# Side-chain replacements in a nanobody against PqqD

The target is coenzyme PQQ synthesis protein D (PqqD) from Cyanophyceae: MTSSLKLQIPDHIVYQDIDGELVLLDLNQGVYYGLKDVGKRCWELIAENHDRAGIIEAVAQEYDVSPELLISDLDALFADFTSKGLVTIAE

The starting binder is a 123-residue nanobody: QVQLVETGGGLVQAGGSLRLSCAASGSTSIFYYYGWFRQAPGKEREFVATIRIIFGRTYYADSVKGRFTISRDNGKNMVYLQMHSLKPEDTAIYYCAAGQGVRPRDPEEYDYWGQGTQVTVSS

Computed backbone of the complex, before any changes:
Amino acid sequence: MTSSLKLQIPDHIVYQDIDGELVLLDLNQGVYYGLKDVGKRCWELIAENHDRAGIIEAVAQEYDVSPELLISDLDALFADFTSKGLVTIAE
Amino acid sequence: QVQLVETGGGLVQAGGSLRLSCAASGSTSIFYYYGWFRQAPGKEREFVATIRIIFGRTYYADSVKGRFTISRDNGKNMVYLQMHSLKPEDTAIYYCAAGQGVRPRDPEEYDYWGQGTQVTVSS
């Protein structure tokens, strides 16, 4: 299950890169989020339809971090996005 | 919407050790940098150390390298500053700060600030 996990961006979450920061707007709740650095990169990969394994692989090549810490922190990031309603689990 | 509370300040003799804690609550995020800054009487606030919560990357002022260690807990809502080999010039109010900026040494990159905790190092 987790090795093939794929996340989707719901239609009510709109986003735009503004001056290097990715700005997310939740149209249903009227709230904003800003993403930079790793969060921005992970969002871009989700928006490009990469699954969990693909995101882990891309981030591992781009950031200097041990494999153990990378996996645990990326799973925490995905849980954070999900808990905020910014993404949903695709079937 | 992030609240930061510092604890662990106090009086310590030169050469001693002290550990500061910063508890974060509210709308926290794994994307935050948590920094420690300090301000001595009559001086500007200066950078001490910062940790990027995701992946645990750390940054230190040259004046504290090798003596201070910043860390995070597994729950990622507590940040610590372990201070060793303290000197009288380390005396200051220490502030915890949080933000998403990519310039971790710049206080303007931090949106949330605690009230500060006093550290006094006697000779």
């Amino acid at each position: 299950m987790t090795s093939s996990l794929k996340l989707q961006i719901p239609d009510h979450i709109v986003y735009q890169d503004i001056d290097g920061e990715l700005v997310l707007l939740d149209l249903n709740q009227g709230v904003y989020y800003g993403l930079k650095d790793v969060g921005k990169r992970c969002w871009e990969l989700i928006a490009e339809n990469h699954d969990r394994a693909g995101i882990i692989e891309a981030v591992a090549q781009e950031y200097d971090v041990s494999p153990e810490l990378l996996i645990s922190d990326l799973d925490a990031l995905f849980a954070d996005f999900t808990s905020k309603g910014l993404v949903t689990i695709a079937e | 919407q992030v609240q930061l509370v510092e604890t662990g300040g106090g009086l310590v003799q030169a050469g001693g050790s002290l550990r500061l804690s910063c508890a974060a609550s509210g709308s926290t995020s794994i994307f935050y940098y948590y920094g420690w800054f300090r301000q001595a009487p009559g001086k500007e606030r200066e950078f001490v150390a910062t940790i990027r919560i995701i992946f645990g990357r750390t940054y230190y002022a040259d004046s504290v390298k090798g003596r201070f260690t910043i860390s995070r807990d597994n729950g990622k809502n507590m940040v610590y500053l372990q201070m060793h080999s303290l000197k009288p010039e380390d005396t200051a109010i220490y502030y915890c700060a949080a933000g998403q900026g990519v310039r971790p040494r710049d206080p303007e990159e931090y949106d949330y600030w605690g009230q500060g905790t006093q550290v006094t190092v006697s000779s």

The site is mostly helical. It combines nonpolar target residues such as V38, V59, L70, L74 and L77 with the charged D37, D73, D80 and K84, beside a strand carrying G34 and L35. Numbering runs sequentially along each chain, without an antibody scheme. All structures and outcomes here come from a model, so they are plausible predictions that no experiment has checked.

Each mutant is made from, and compared with, the best design so far.

## 1. F31L and F55S

Problem: What do the replacements F31L in CDR1 and F55S in CDR2 do?

Solution: They are predicted to diminish binding. Binder F31 lies against target L35, G39, L77 and F81. Binder F55 nestles among target V38, V59, Y63, V65, L70, D73 and L74, with a backbone hydrogen bond to D73. The mutant has no reliable placement, plausibly because small, polar serine cannot fill that largely greasy pocket.

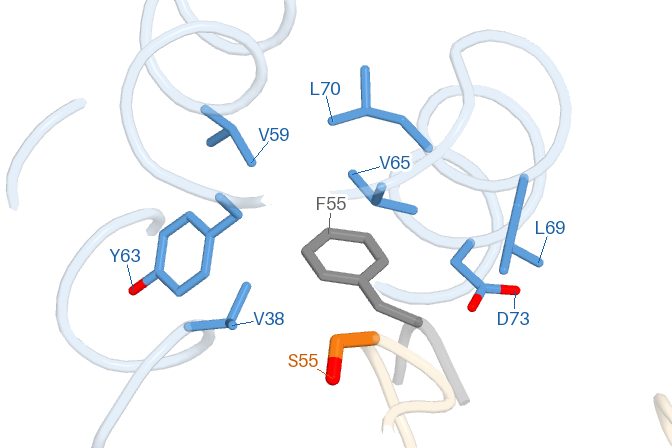
F55S overlaid on the earlier pose, with the old side chain gray, the new one orange and target residues including V38, Y63 and L70 blue. These views use one predicted model apiece and draw its polar contacts as dashes; a bond that most other predictions lack is treated as absent in the text.

## 2. I54L and Q100E

Problem: How does I54L in CDR2 fare with Q100E in CDR3?

Solution: The pair is predicted to diminish binding. Binder I54 rests on target V38, D73 and L77, while binder Q100 hydrogen-bonds to the backbone of target G34. Leucine branches differently and glutamate cannot donate a hydrogen bond. Either could explain why the model cannot settle on a pose.

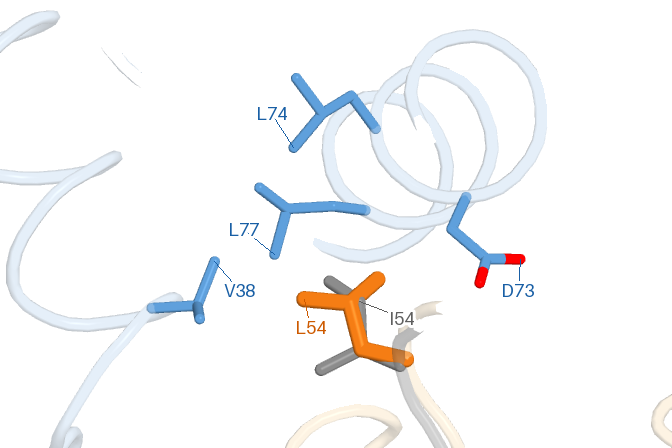
I54L beside target V38, D73, L74 and L77.

## 3. F31K and I53V

Problem: What follows from F31K together with I53V in CDR2?

Solution: Predicted binding diminishes, and the pose becomes uncertain. Binder I53 only grazes target D73, so the likelier cause is lysine bringing a charge to the nonpolar patch around target L35 and L77.

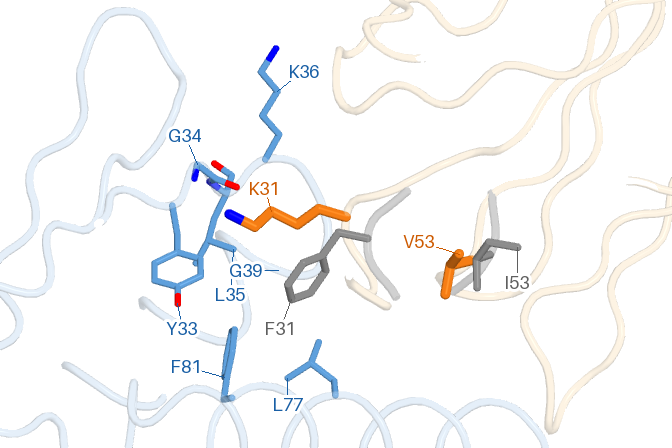
F31K and I53V overlaid on the earlier pose, with target L35, G39, L77 and F81.

## 4. T28S and V102A

Problem: What happens with T28S in CDR1 and V102A in CDR3?

Solution: These replacements are predicted to diminish binding. Binder T28 brushes target K84, and binder V102 leans on target K36. Both lose a little nonpolar surface, but such modest contacts do not clearly explain the lack of a dependable pose.

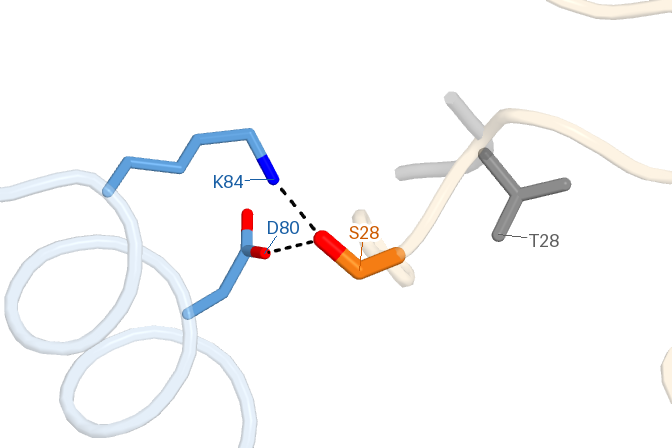
T28S near target D80 and K84.

## 5. T28W and I53K

Problem: What is the effect of T28W with I53K?

Solution: The mutant is predicted to diminish binding and cannot be placed with confidence. Both original side chains are marginal to the interface. One gains bulk and the other a charge, and the contacts do not reveal which matters.

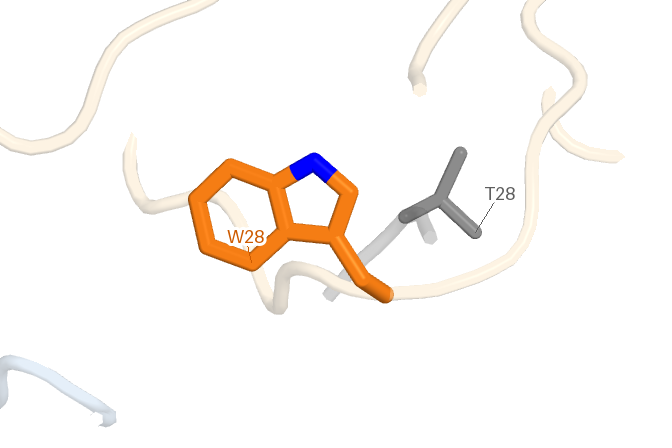
T28W overlaid on the earlier pose, with no target residue close enough to draw.

## 6. I30K and F55M

Problem: How does the binder respond to I30K in CDR1 plus F55M?

Solution: Binding is predicted to diminish, with no trustworthy pose. Binder I30 lies along target D73, A76 and L77. Lysine may suit the aspartate but not the nonpolar neighbors, while flexible methionine may fill the F55 pocket less well than a flat ring.

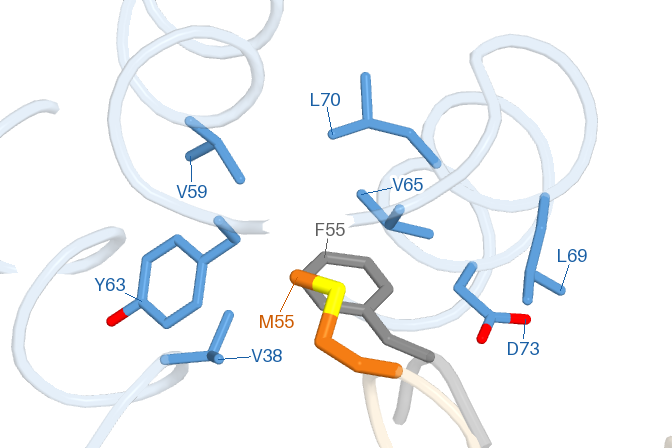
F55M overlaid on the earlier pose, among target V38, V59, Y63 and L70.

## 7. S29G and R52N

Problem: What comes of S29G in CDR1 and R52N in CDR2?

Solution: Together they are predicted to diminish binding. Binder S29 merely skims target D80, but binder R52 forms a salt bridge with target D37. Short, neutral asparagine cannot make that bridge, which may be why no firm pose emerges.

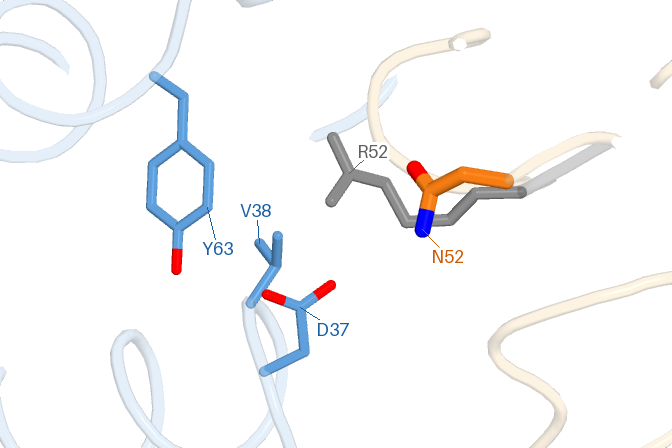
R52N overlaid on the earlier pose, near target D37, V38 and Y63.

## 8. F55I and V102Q

Problem: How does F55I fare alongside V102Q?

Solution: This pair is predicted to diminish binding, leaving the placement unresolved. Isoleucine is hydrophobic but probably lacks the ring's reach toward target V59 and Y63. Polar glutamine may also disturb the contact with target K36.

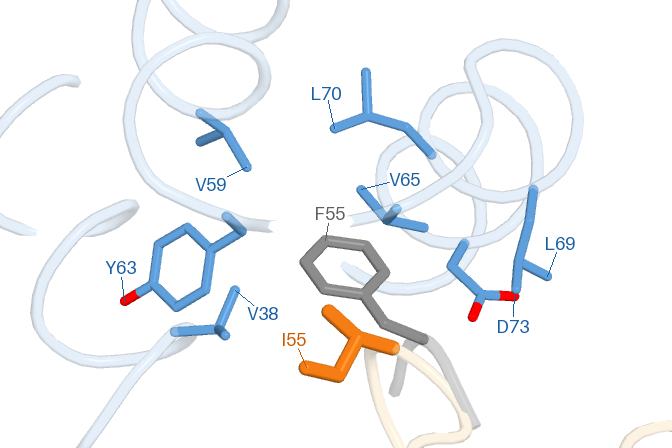
F55I overlaid on the earlier pose, among target V38, V59, Y63 and L70.

## 9. F31G and F55L

Problem: What do F31G and F55L do together?

Solution: They are predicted to diminish binding, and no convincing complex results. Glycine offers target L77 no side chain and may loosen CDR1, while leucine probably underfills the F55 pocket.

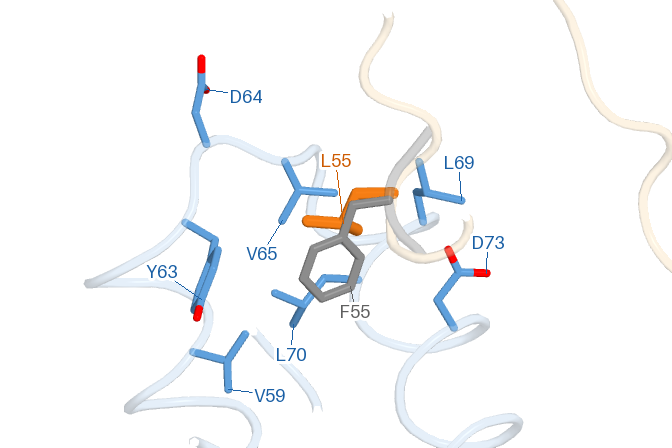
F55L overlaid on the earlier pose, near target V59, Y63, V65 and L70.

## 10. S29F and F55L

Problem: What if F55L is paired with S29F?

Solution: Predicted binding diminishes, and the pose is uncertain. Binder position 29 has little contact to lose, so suspicion falls on the missing ring beside target V38 and L70, though neither replacement is tested alone.

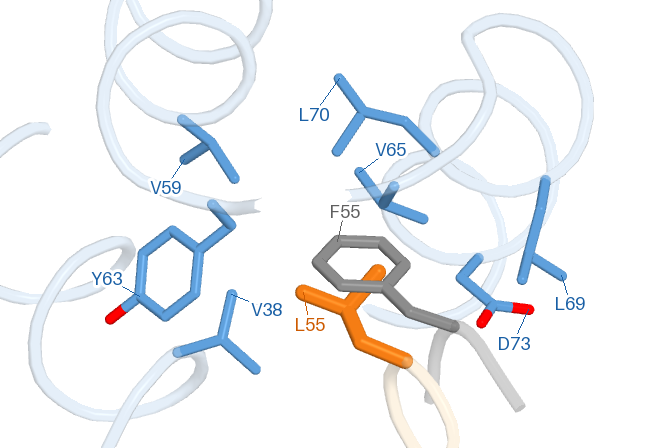
F55L among target V38, V59, Y63 and L70.

## 11. T28W and S29F

Problem: What happens when T28W and S29F are combined?

Solution: The combination is predicted to boost binding and becomes the best design so far. Where threonine only brushed target K84, binder W28 spreads over target Y33, L35, K84 and L86. Binder F29 makes no lasting contact, and binder F31 now also reaches target D80. The broad tryptophan ring plausibly drives the gain, but both replacements appeared earlier in unsuccessful pairs, so context matters.

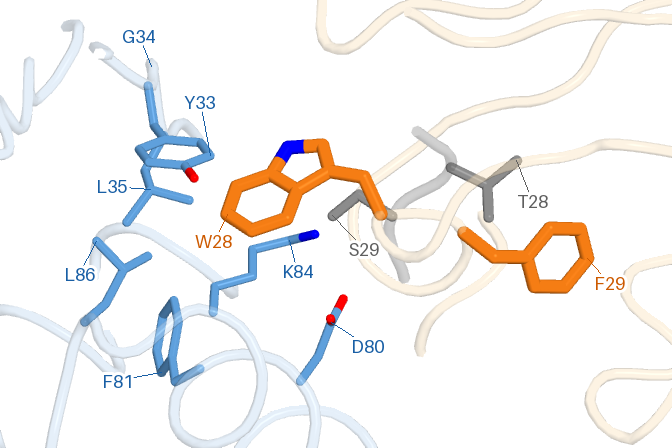
T28W and S29F near target Y33, L35, D80, K84 and L86.

## 12. W28T and Q100R

Problem: What is the result of W28T with Q100R?

Solution: This mutant is predicted to diminish binding, so W28 stays. Binder T28 hydrogen-bonds to target K84. Binder R100 keeps the bond to the target G34 backbone and adds a salt bridge with target E21, while binder V102 picks up contact with target K36. These gains apparently fail to repay the tryptophan's lost packing.

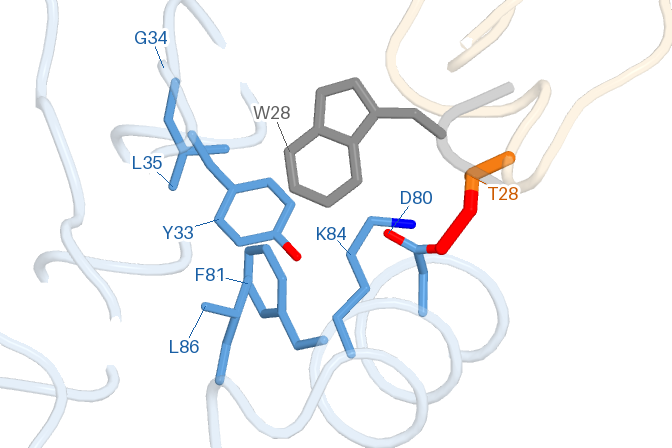
W28T beside target Y33, L35, K84 and L86.

## 13. S27T and F55Y

Problem: How do S27T in CDR1 and F55Y fare?

Solution: They are predicted to diminish binding sharply, with no reliable pose. Binder S27 hydrogen-bonds to target K84, which threonine could in principle also do. Tyrosine is the stronger suspect, since its hydroxyl may be too large or polar for the pocket.

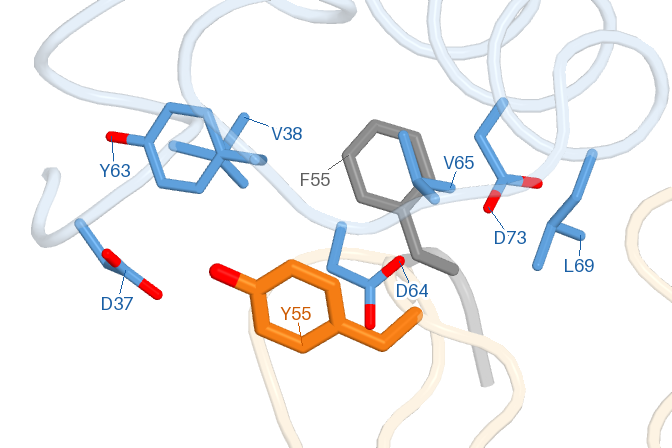
F55Y near target V38, Y63, V65 and D73.

## 14. Y33H and F55G

Problem: What do the binder replacements Y33H in CDR1 and F55G do?

Solution: Predicted binding diminishes greatly, and the model cannot position the mutant. Binder Y33 hydrogen-bonds to target D37, which the shorter histidine may not reach. Glycine would leave the F55 pocket empty.

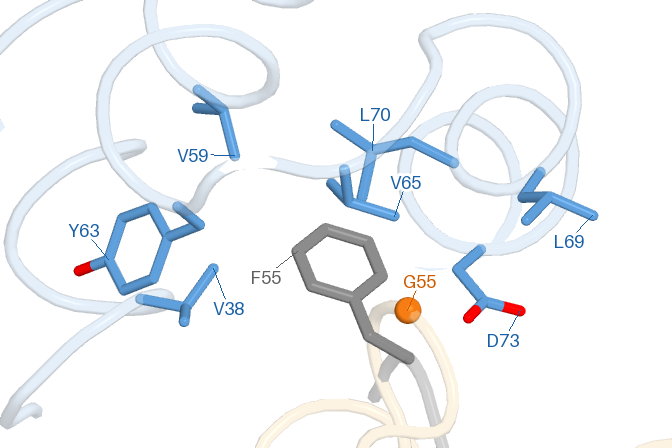
F55G among target V38, V59, Y63 and L70.

## 15. I54L and F55Y

Problem: What follows from combining I54L and F55Y?

Solution: The pair is predicted to diminish binding markedly, without a credible pose. Both original side chains touch target V38 and D73, so even conservative replacements may upset a close, shared fit.

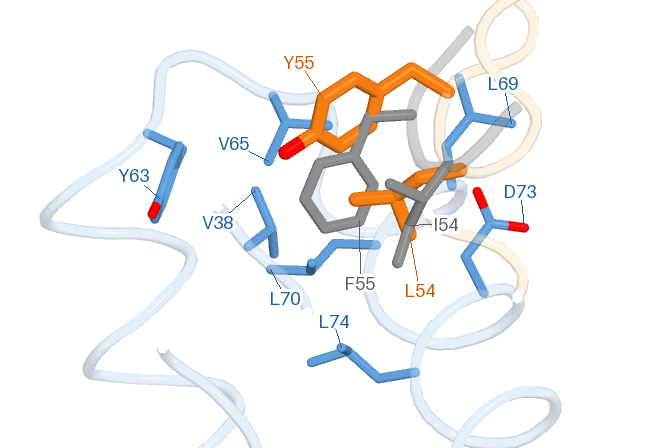
F55Y and I54L near target V38, Y63, L70, D73 and L74.

## 16. F31T and I53W

Problem: How does F31T fare with I53W?

Solution: These replacements are predicted to boost binding, and both are carried forward. Binder T31 gives up the ring's broad contact and only skims target G39 and L77. Binder W53, like isoleucine, just grazes target D73. Binder I30 gains target A76 and D80 but loses D73. CDR1 may sit differently, yet the contacts do not explain the improvement.

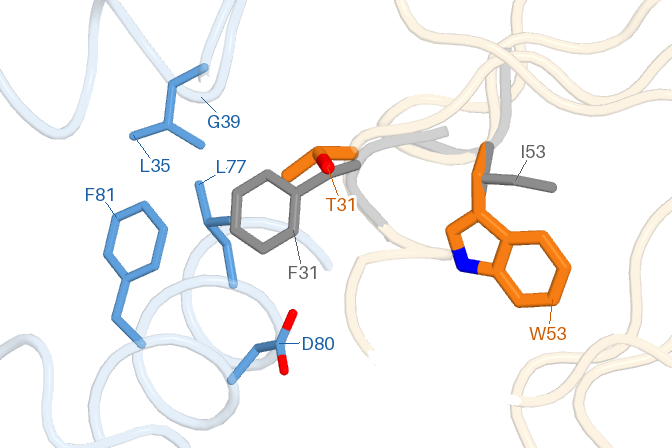
F31T and I53W, with target L35, G39, L77, D80 and F81.

## 17. R52K and I54Y

Problem: What is the effect of R52K with I54Y?

Solution: Binding is predicted to diminish steeply, and the placement is uncertain. Lysine keeps the charge but may lack arginine's reach and geometry toward target D37. Tyrosine may crowd the space by target V38 and L77.

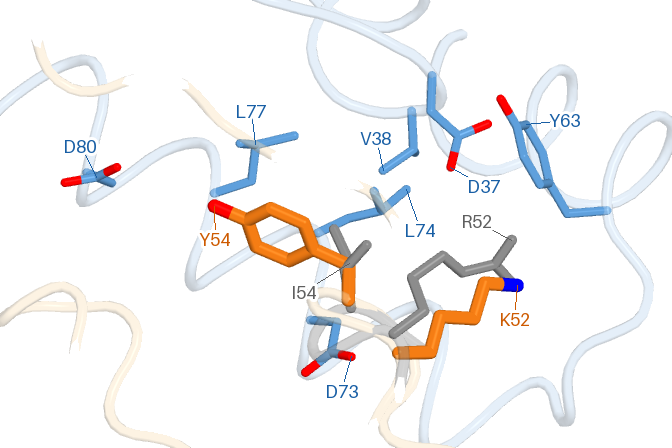
I54Y and R52K near target D37, V38, D73 and L77.

## 18. T31L and G56E

Problem: What comes of T31L together with G56E in CDR2?

Solution: The pair is predicted to boost binding and becomes the best design so far. Binder L31 turns threonine's faint touch into real packing against target G39 and L77. Where glycine skimmed target D73, binder E56 rests on target L69, presumably through its methylene groups. Binder I30 regains target D73 and loses D80. Either new contact could contribute.

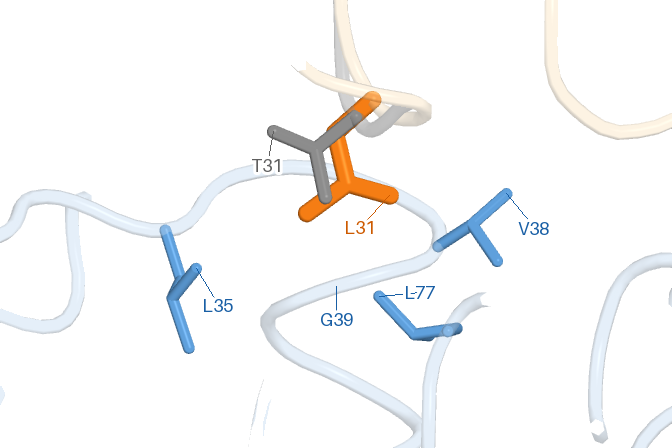
T31L beside target L35, V38, G39 and L77.

## 19. Y33R and F55E

Problem: How does the binder respond to Y33R and F55E?

Solution: They are predicted to diminish binding severely, with no dependable pose. Binder Y33 now has only slight contact with target D37. Arginine might pair with that aspartate, but glutamate would bury a negative charge in a greasy pocket beside target D73, the likelier problem.

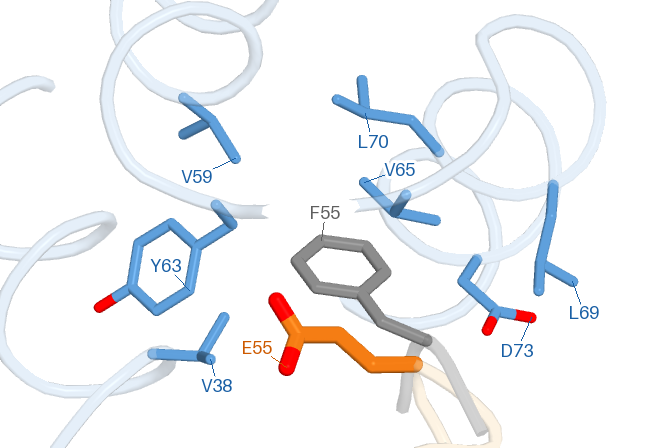
F55E overlaid on the earlier pose, among target V38, Y63, L70 and D73.

## What this target wants

The best design overall is mutant 18, which differs from the start by T28W, S29F, F31L, I53W and G56E: QVQLVETGGGLVQAGGSLRLSCAASGSWFILYYYGWFRQAPGKEREFVATIRWIFERTYYADSVKGRFTISRDNGKNMVYLQMHSLKPEDTAIYYCAAGQGVRPRDPEEYDYWGQGTQVTVSS

It is predicted to bind far better than the starting nanobody, and its interface is modelled with confidence.

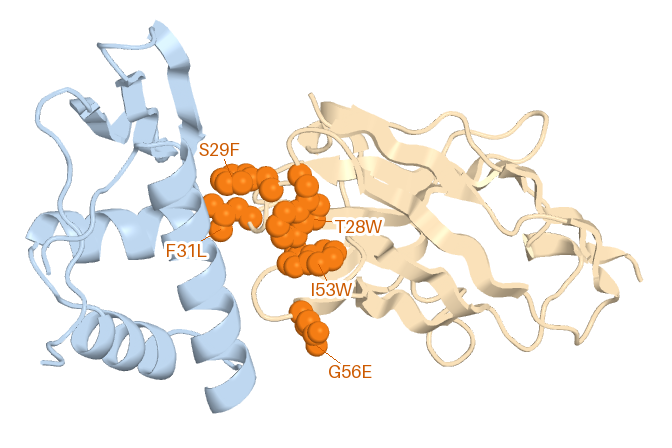
The final complex, with the target pale blue, the binder pale orange and side chains that differ from the start as orange spheres.

The predictions favor a hydrophobic core. Phenylalanine at binder position 55 fills the pocket around target V38, V59, Y63, V65, L70 and L74, while binder I30, L31 and I54 gather on target L77. Every mutant that replaces F55 or I54 fares worse, although each carries a second replacement. Position 31 is more tolerant and does not need a ring.

Around that core, the predictions favor keeping the salt bridges from binder R52 to target D37 and from framework R72 to target D73, along with binder Q100 at the target G34 backbone and binder V102 against target K36.

The edges accept larger side chains: binder W28, F29, W53 and E56. In the final model, F29 lies against target D80 and K84, and E56 against target L69. Neither tryptophan is among the main contacts there, so their roles remain uncertain.

The predictions argue against shrinking F55 or making it polar, reshaping I54, replacing R52, and putting lysine at binder position 30 or 31.